Designing a nanobody against the active-site tryptophan of thioredoxin

A tryptophan sits on the surface of thioredoxin, just before the pair of cysteines that this small protein uses to reduce disulfides. Its broad, flat ring is the landmark of the site considered here, with acidic residues on one side and a loop with exposed backbone on the other. The binder is a nanobody, and both chains are numbered sequentially, without an antibody numbering scheme.

Target sequence: MASNVTDKSFEEEVLKSDLPVLVDFWAEWCSPCRMLTPIIEEISKDLESKVKVLKMNIDENPEIPSKYGIRSIPTVMLFKNGEQKDTKVGLHQKNSLIEWINNNI

Starting nanobody: QLQLVESGGGLVQAGGSLRLSCTASGRSTMMGWFRQGPGKEREFVARIIVINGRTYYADSVKGRFTISRDNAKNTLYLQMNSLKSEDTAVYYCAANSPYSYSLTNLFDSWGKGTRVTVSS

Computed backbone of the complex, before any changes:
């Protein structure tokens, strides 16, 4: 199950992580975000040893989404060694996301 | 694209109350109120998340305005109490599309507005 990350915990949980980190930016009013949730949970389980999966609620945490220029949701962003590696916007199928993650870690 | 029709605007004395309504033609996941005063830019007033009822308010209206929604009537309300002359504006109902969520344009459907005038 993917854990939550906040504006306050982002540096420690994402930027200082030993594993690559996938961050799912979402909001409660975002229907495609809710459709993406089960896909993200499957990916978290399937890639448990390769990538850390976190979720960030953009209504409760406005600072990090603004800093990284998040302009729409759902958006997933991949971090490695403290740096943003790549971003995917919108709803995507599980296999597409896994391929994308593997190509960037 | 939603059709949004506001009503309930009018002339009211300072210190008074007024309730605005907005009927929507379709489904949305977030609705809100904005206003545009004379010679000013449109500004955020309040928004409500449809699924859980969570609300957000501009600082200038906190404690005086209450946003609410009637699911059965697909109608958004703004209860405005303790009105001040600076609340004079055209009030706009706004809603998002349930299928696409831009953060730079959170609301993509807008009503034509209803005028509220607060006299001293």
């Amino acid at each position: 199950m993917a854990s939550n990350v906040t504006d306050k915990s982002f540096e420690e949980e994402v930027l200082k992580s030993d594993l690559p980190v996938l961050v799912d930016f979402w909001a409660e009013w975002c229907s495609p975000c809710r459709m993406l949730t089960p896909i993200i949970e499957e990916i978290s389980k399937d890639l448990e040893s390769k990538v850390k999966v976190l979720k960030m609620n953009i209504d409760e945490n406005p600072e990090i989404p603004s800093k990284y220029g998040i302009r729409s949701i759902p958006t997933v962003m991949l971090f490695k060694n403290g740096e943003q590696k790549d971003t995917k916007v919108g709803l995507h199928q599980k296999n597409s996301l896994i391929e994308w993650i593997n190509n960037n870690i | 694209q939603l059709q949004l029709v506001e009503s309930g605007g009018g002339l009211v004395q300072a210190g008074g109350s007024l309730r605005l309504s907005c009927t929507a033609s379709g489904r949305s996941t977030m609705m809100g109120w904005f206003r545009q005063g004379p010679g000013k830019e449109r500004e955020f007033v309040a928004r409500i998340i449809v699924i859980n009822g969570r609300t957000y308010y501009a600082d200038s209206v906190k404690g005086r305005f209450t946003i609410s929604r009637d699911n059965a009537k697909n109608t958004l309300y703004l209860q405005m109490n303790s009105l001040k002359s600076e609340d004079t504006a055209v009030y706009y109902c706004a809603a998002n599309s349930p299928y696409s969520y831009s953060l730079t344009n959170l609301f993509d459907s807008w009503g034509k507005g209803t005028r509220v005038t607060v006299s001293s």

All structures here are predicted, and each effect comes from comparing computed interfaces, with nothing measured.

In the starting model, the nanobody's Thr29, Met30, Ile49, Tyr101, Leu103 and Leu106 gather around the target's Trp29. In and around the nanobody's second binding loop, CDR2, Arg47, Asn52, Arg54 and Tyr56 face the target's acidic Glu28, Asp59 and Glu60. From CDR3, Tyr101 and Leu103 form backbone hydrogen bonds with the target's Ile73 and Arg71, respectively. Every replacement is in the nanobody, and each variant is built on and compared with the reference, the best design so far.

P98E+S100N, a pair of replacements in CDR3, is predicted to stabilize the complex greatly. Pro98 only grazes the target's Ser31, and Glu98 has no lasting partner. Ser100 has none either, while Asn100 just brushes the target's Trp29. Elsewhere, the nanobody's Leu103 gains contact with the target's Ile58, while its Thr29 loses its hydrogen bond and packing with Trp29 and its Ile49 loses contact with the target's Glu28. The loop may be settling differently, but the contacts do not clearly explain the gain, and neither replacement can be credited alone. Both carry forward in the new reference.

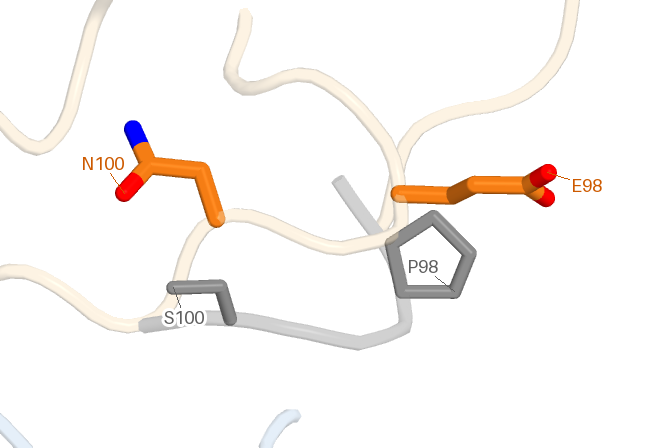
Close-up of P98E+S100N, with old side chains in gray and new ones in orange; target residues, blue in these views, are too distant to be drawn here. Only one of the repeated predictions is pictured each time, with dashes for its possible hydrogen bonds; some don't hold up in repeat predictions, and the text doesn't count them.

N52Y, in CDR2, is predicted to destabilize the complex severely. Asn52 forms a hydrogen bond with the target's Glu28, whereas the tyrosine variant cannot be placed on the target with confidence. Tyrosine can donate a hydrogen bond too, but its hydroxyl lies much farther from the backbone, probably too far to stand in for the short amide. The reference keeps Asn52.

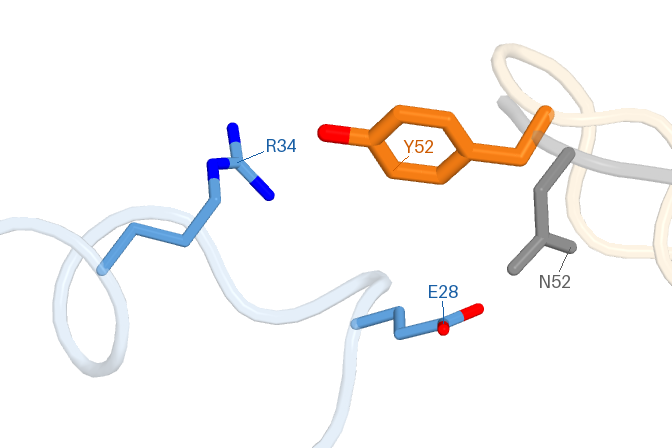
N52Y, shown with the target's Glu28 and Arg34.

For T29I+N52K, which alters CDR1 and CDR2, the prediction is a strongly destabilized complex. The nanobody's Thr29 only skims the target's Trp29, while Asn52 holds the bond to Glu28, and the variant yields no reliable arrangement. Lysine might seem a natural partner for glutamate, yet it too is longer than asparagine. Fit may matter more than charge here, although T29I could share the blame.

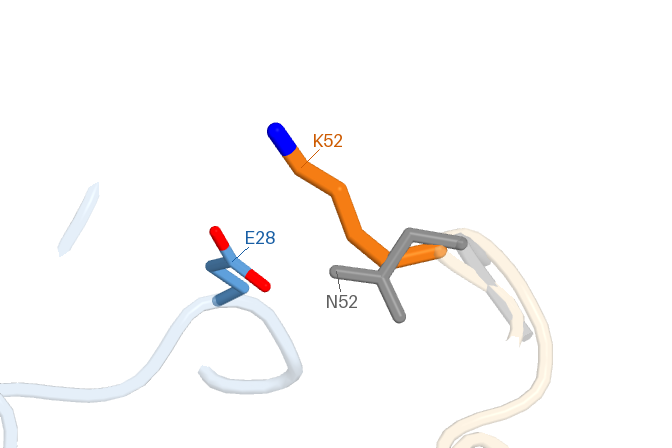
N52K beside the target's Glu28, with the variant superimposed on the earlier design's pose.

Y99G removes an aromatic side chain from CDR3 and is predicted to stabilize the complex. Neither tyrosine nor glycine makes persistent contact with the target, so the contacts offer no explanation. Glycine allows backbone angles that other residues resist, which might help the loop present the neighbouring Tyr101 and Leu103. This variant becomes the reference.

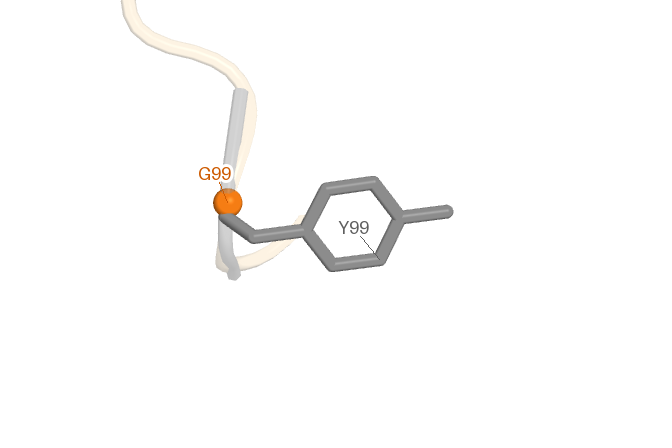
Y99G, with no target residue near enough to be drawn.

I49V shortens a CDR2 side chain by one carbon, and the complex is predicted to be much less stable. Valine still rests against the target's Trp29, as isoleucine does. The nanobody's Thr29 regains its packing and hydrogen bond with that tryptophan, but its Tyr56 loses the hydrogen bond and packing it has with the target's Glu60 in the reference. The smaller side chain may let the nanobody shift at the expense of the acidic patch. Ile49 stays.

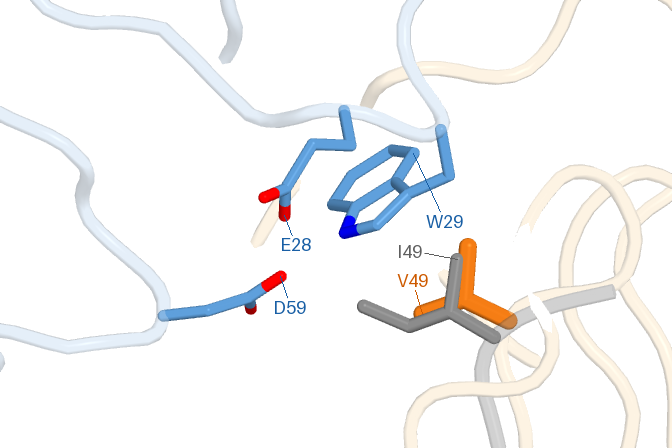
I49V among the target's Glu28, Trp29 and Asp59.

Combining CDR1 and CDR3 replacements in T29S+N96R is predicted to destabilize the complex sharply. Serine, like threonine, makes only glancing contact with the target's Trp29. Arg96 lies against that ring, which Asn96 hardly reaches, but the nanobody's Tyr56 loses its hold on the target's Asp59 and Glu60. A long side chain beside the tryptophan may push the rest of the interface out of position. Neither replacement is kept.

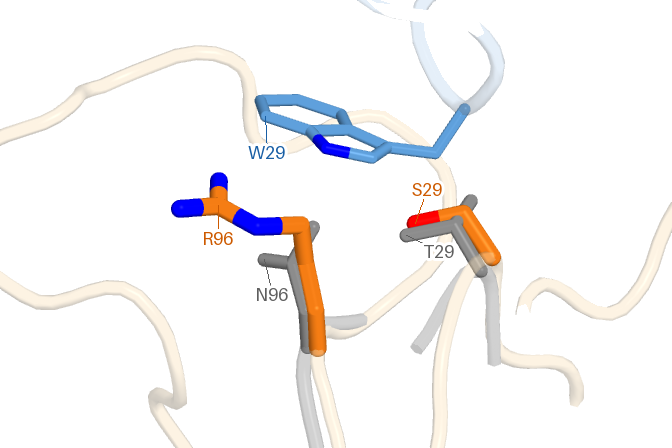
T29S+N96R, shown with the target's Trp29.

A large destabilization is also predicted for N96W. Asparagine's faint contact with the target's Trp29 gives way to a model with no dependable binding geometry. Two tryptophan rings can pack well together when they have room, and this result suggests that position 96 has little to spare.

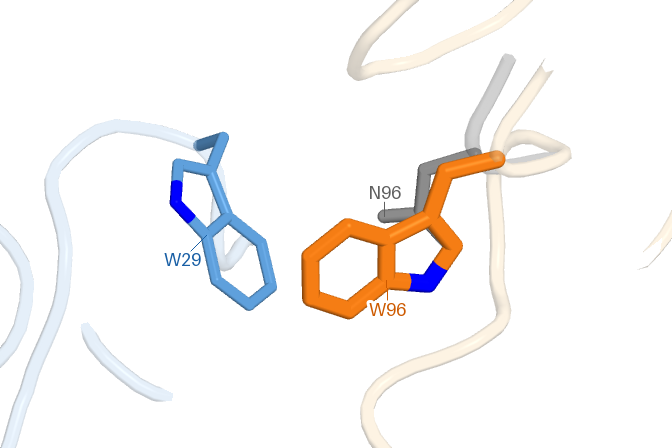
N96W next to the target's Trp29.

L106Y, farther along CDR3, is predicted to destabilize the complex. Both side chains lie against the target's Trp29. The nanobody's Thr29 recovers its contacts with that residue and its Arg54 adds packing against the target's Glu28, but its Tyr56 and Thr104 stop packing against the target's Glu60 and Arg71, respectively. The larger ring seems to be accommodated through an unfavorable trade of contacts, and Leu106 remains.

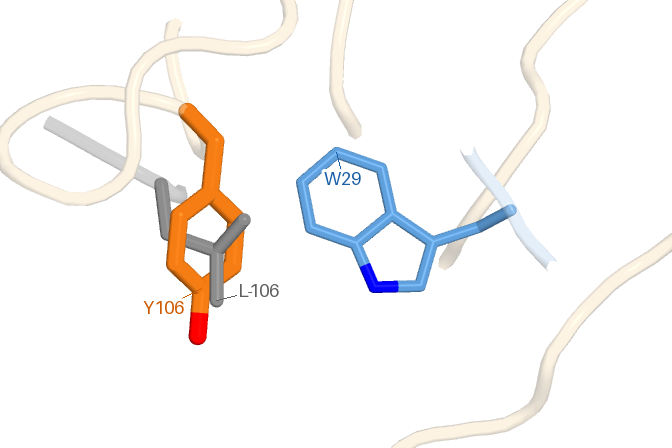
L106Y, drawn with the target's Trp29.

With R54Y in CDR2, the complex is predicted to lose a great deal of stability. Arg54 forms salt bridges with the target's Glu28 and Glu60, while tyrosine finds no consistent partner. The hydrogen bond from the nanobody's Asn52 to Glu28 disappears as well. A long, positively charged side chain suits a pair of carboxylates, and a neutral ring appears to be a poor substitute.

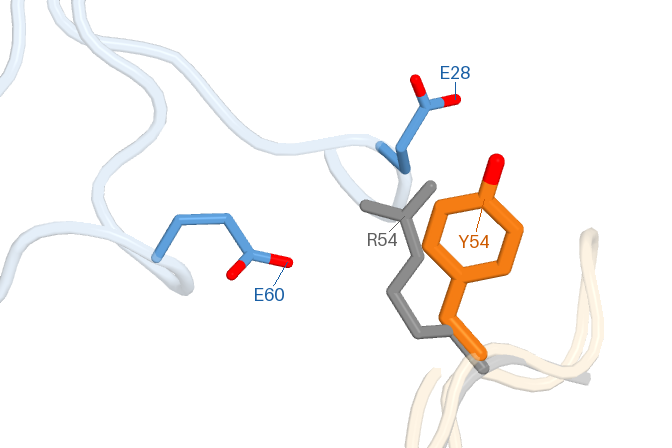
R54Y with the target's Glu28 and Glu60.

L103G, in CDR3, is predicted to destabilize the complex heavily. Leu103 nestles among the target's Trp29, Ile58, Ile70, Arg71, Ser72 and Ile73, and its backbone bonds to that of Arg71. With glycine, the nanobody's placement becomes uncertain. Glycine could in principle make the same backbone bond, but it would presumably leave this largely hydrophobic hollow empty and loosen the loop.

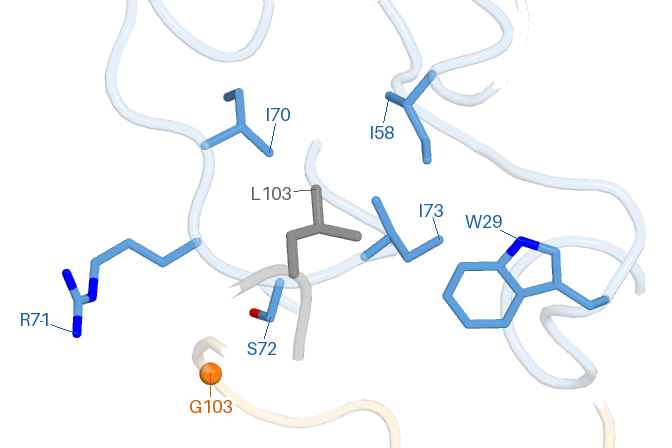
L103G superimposed on the earlier design's pose, with the target's Trp29, Ile58, Ile70, Arg71, Ser72 and Ile73.

The variant R54H+N96Y is expected to destabilize the complex by a wide margin. It replaces both the arginine that bridges the target's Glu28 and Glu60 and the small residue beside the target's Trp29, and no trustworthy pose emerges. Histidine is shorter than arginine and mostly uncharged at neutral pH, while tyrosine adds bulk at position 96. Either could be responsible, given the earlier single replacements.

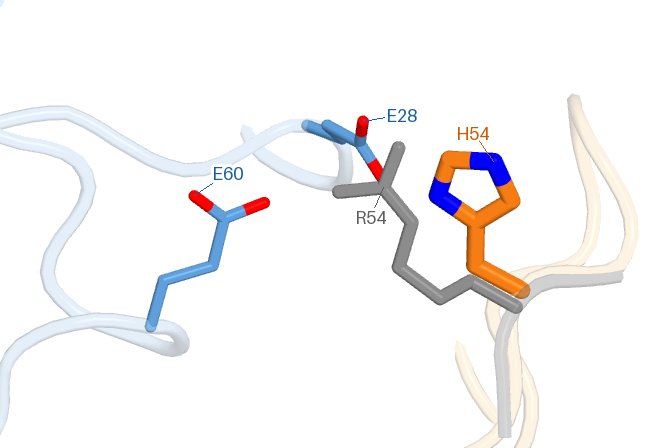
R54H near the target's Glu28 and Glu60.

R47N, at the start of CDR2, brings a large predicted destabilization. Arg47 forms a salt bridge with the target's Asp59, whereas the shorter, neutral asparagine keeps no regular contact. The nanobody's Tyr56 also loses its hydrogen bond and packing with the target's Glu60. Arg47 may therefore both match a charge and keep its neighbours aligned with the acidic patch.

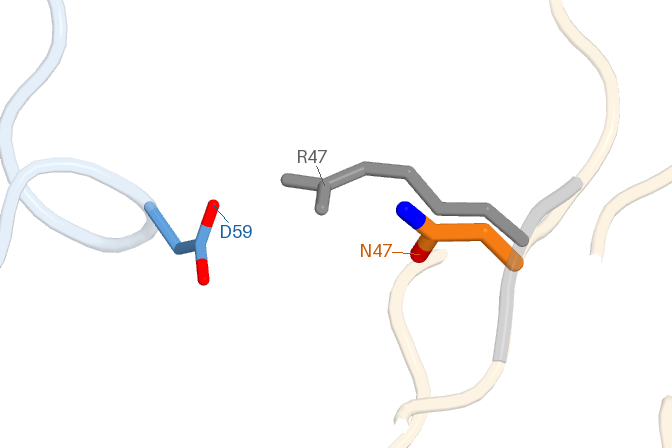
R47N, shown with the target's Asp59.

Together, the replacements I49L+L106H are predicted to destabilize the complex greatly. Ile49 and Leu106 both press against the target's Trp29, and the variant's pose is too uncertain to assign new contacts. Leucine moves a branch point and histidine introduces a polar ring, so either might spoil the fit around the tryptophan. The reference is unchanged.

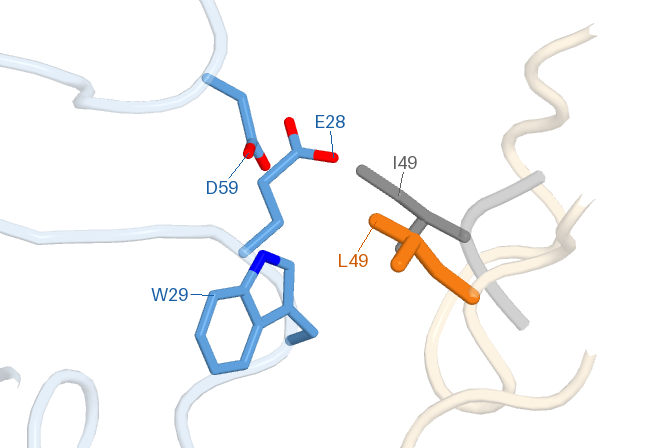
I49L with the target's Glu28, Trp29 and Asp59.

T104Y, in CDR3, is predicted to destabilize the complex. Threonine and tyrosine both lean on the target's Arg71, and no other contact changes, so the cause is unclear. Aromatic rings often pair well with arginine, but the prediction shows no net benefit here, and Thr104 is retained.

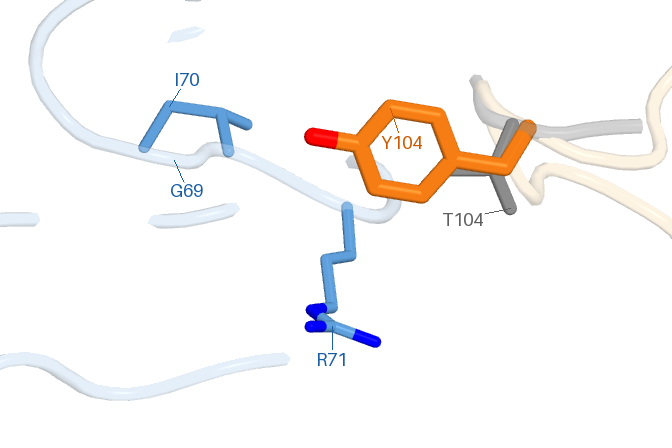
T104Y alongside the target's Gly69, Ile70 and Arg71.

T29S+N96V is predicted to stabilize the complex. Ser29 keeps threonine's light touch on the target's Trp29, while Val96 gives up asparagine's marginal contact with it. The nanobody's Arg54 gains packing against the target's Glu28 and loses its salt bridge to Glu60, an exchange that does not obviously explain the gain. This variant differs from T29S+N96R only at position 96, so valine is favored over arginine there, perhaps because it is compact. The gain over the reference cannot be assigned to either replacement alone, and both carry forward.

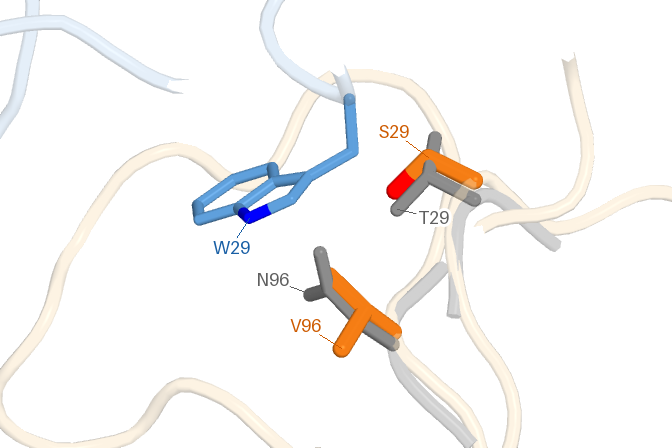
T29S+N96V, shown with the target's Trp29.

For R54Y+L103F, the computed result is a severely destabilized complex. In the reference, Arg54 pairs with the target's Glu28 and Leu103 fills the hollow beside the target's Trp29, but the variant has no convincing docked arrangement. R54Y is already strongly unfavorable alone, so this says little about whether phenylalanine could fit at position 103. Neither replacement is adopted.

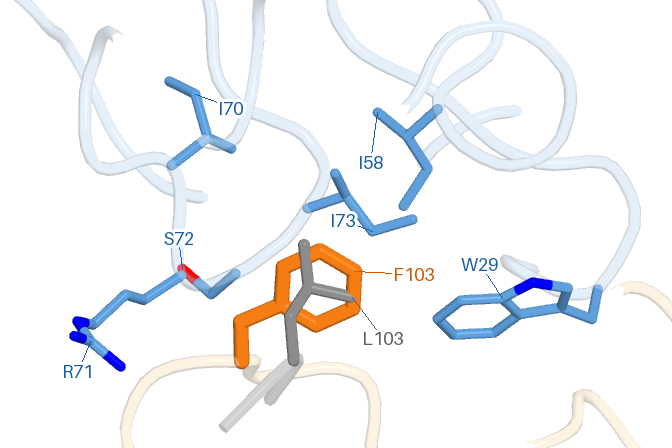
L103F among the target's Trp29, Ile58, Ile70, Arg71, Ser72 and Ile73.

The best design overall is the starting nanobody with T29S+N96V+P98E+Y99G+S100N. Its interface is modelled with confidence, and its complex is predicted to be far more stable than the starting one.

Final nanobody: QLQLVESGGGLVQAGGSLRLSCTASGRSSMMGWFRQGPGKEREFVARIIVINGRTYYADSVKGRFTISRDNAKNTLYLQMNSLKSEDTAVYYCAAVSEGNYSLTNLFDSWGKGTRVTVSS

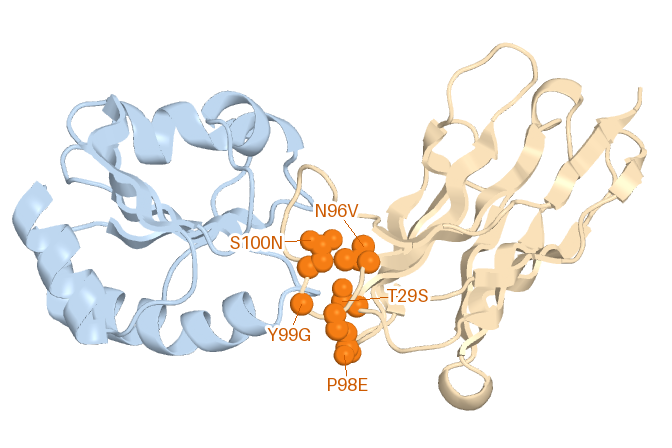
The whole final complex, with thioredoxin in pale blue, the nanobody in pale orange and the side chains that differ from the start as orange spheres.

The predictions favor a binder that surrounds thioredoxin's Trp29 with closely fitted, largely hydrophobic side chains, here Met30, Ile49, Tyr101, Leu103 and Leu106. Shape matters: isoleucine is preferred to valine at 49, leucine to tyrosine at 106, and leucine to glycine at 103. The binder's Tyr101 and Leu103 also pair with the target's backbone at Ile73 and Arg71, and threonine does better than tyrosine at the adjacent position 104.

At the acidic patch, the predictions favor the binder's Arg47 opposite the target's Asp59, its Asn52 and Arg54 opposite Glu28, and its Tyr56 against Asp59 and Glu60. Met30, Tyr56 and Tyr101 are never replaced, so their roles rest on modelled contacts alone. The changes to avoid are neutralizing either arginine, lengthening the side chain at 52, and adding bulk at 96. The favorable replacements all fall at loop positions with little or no direct contact in the reference, which suggests keeping the main contact residues and adjusting the loops that support them.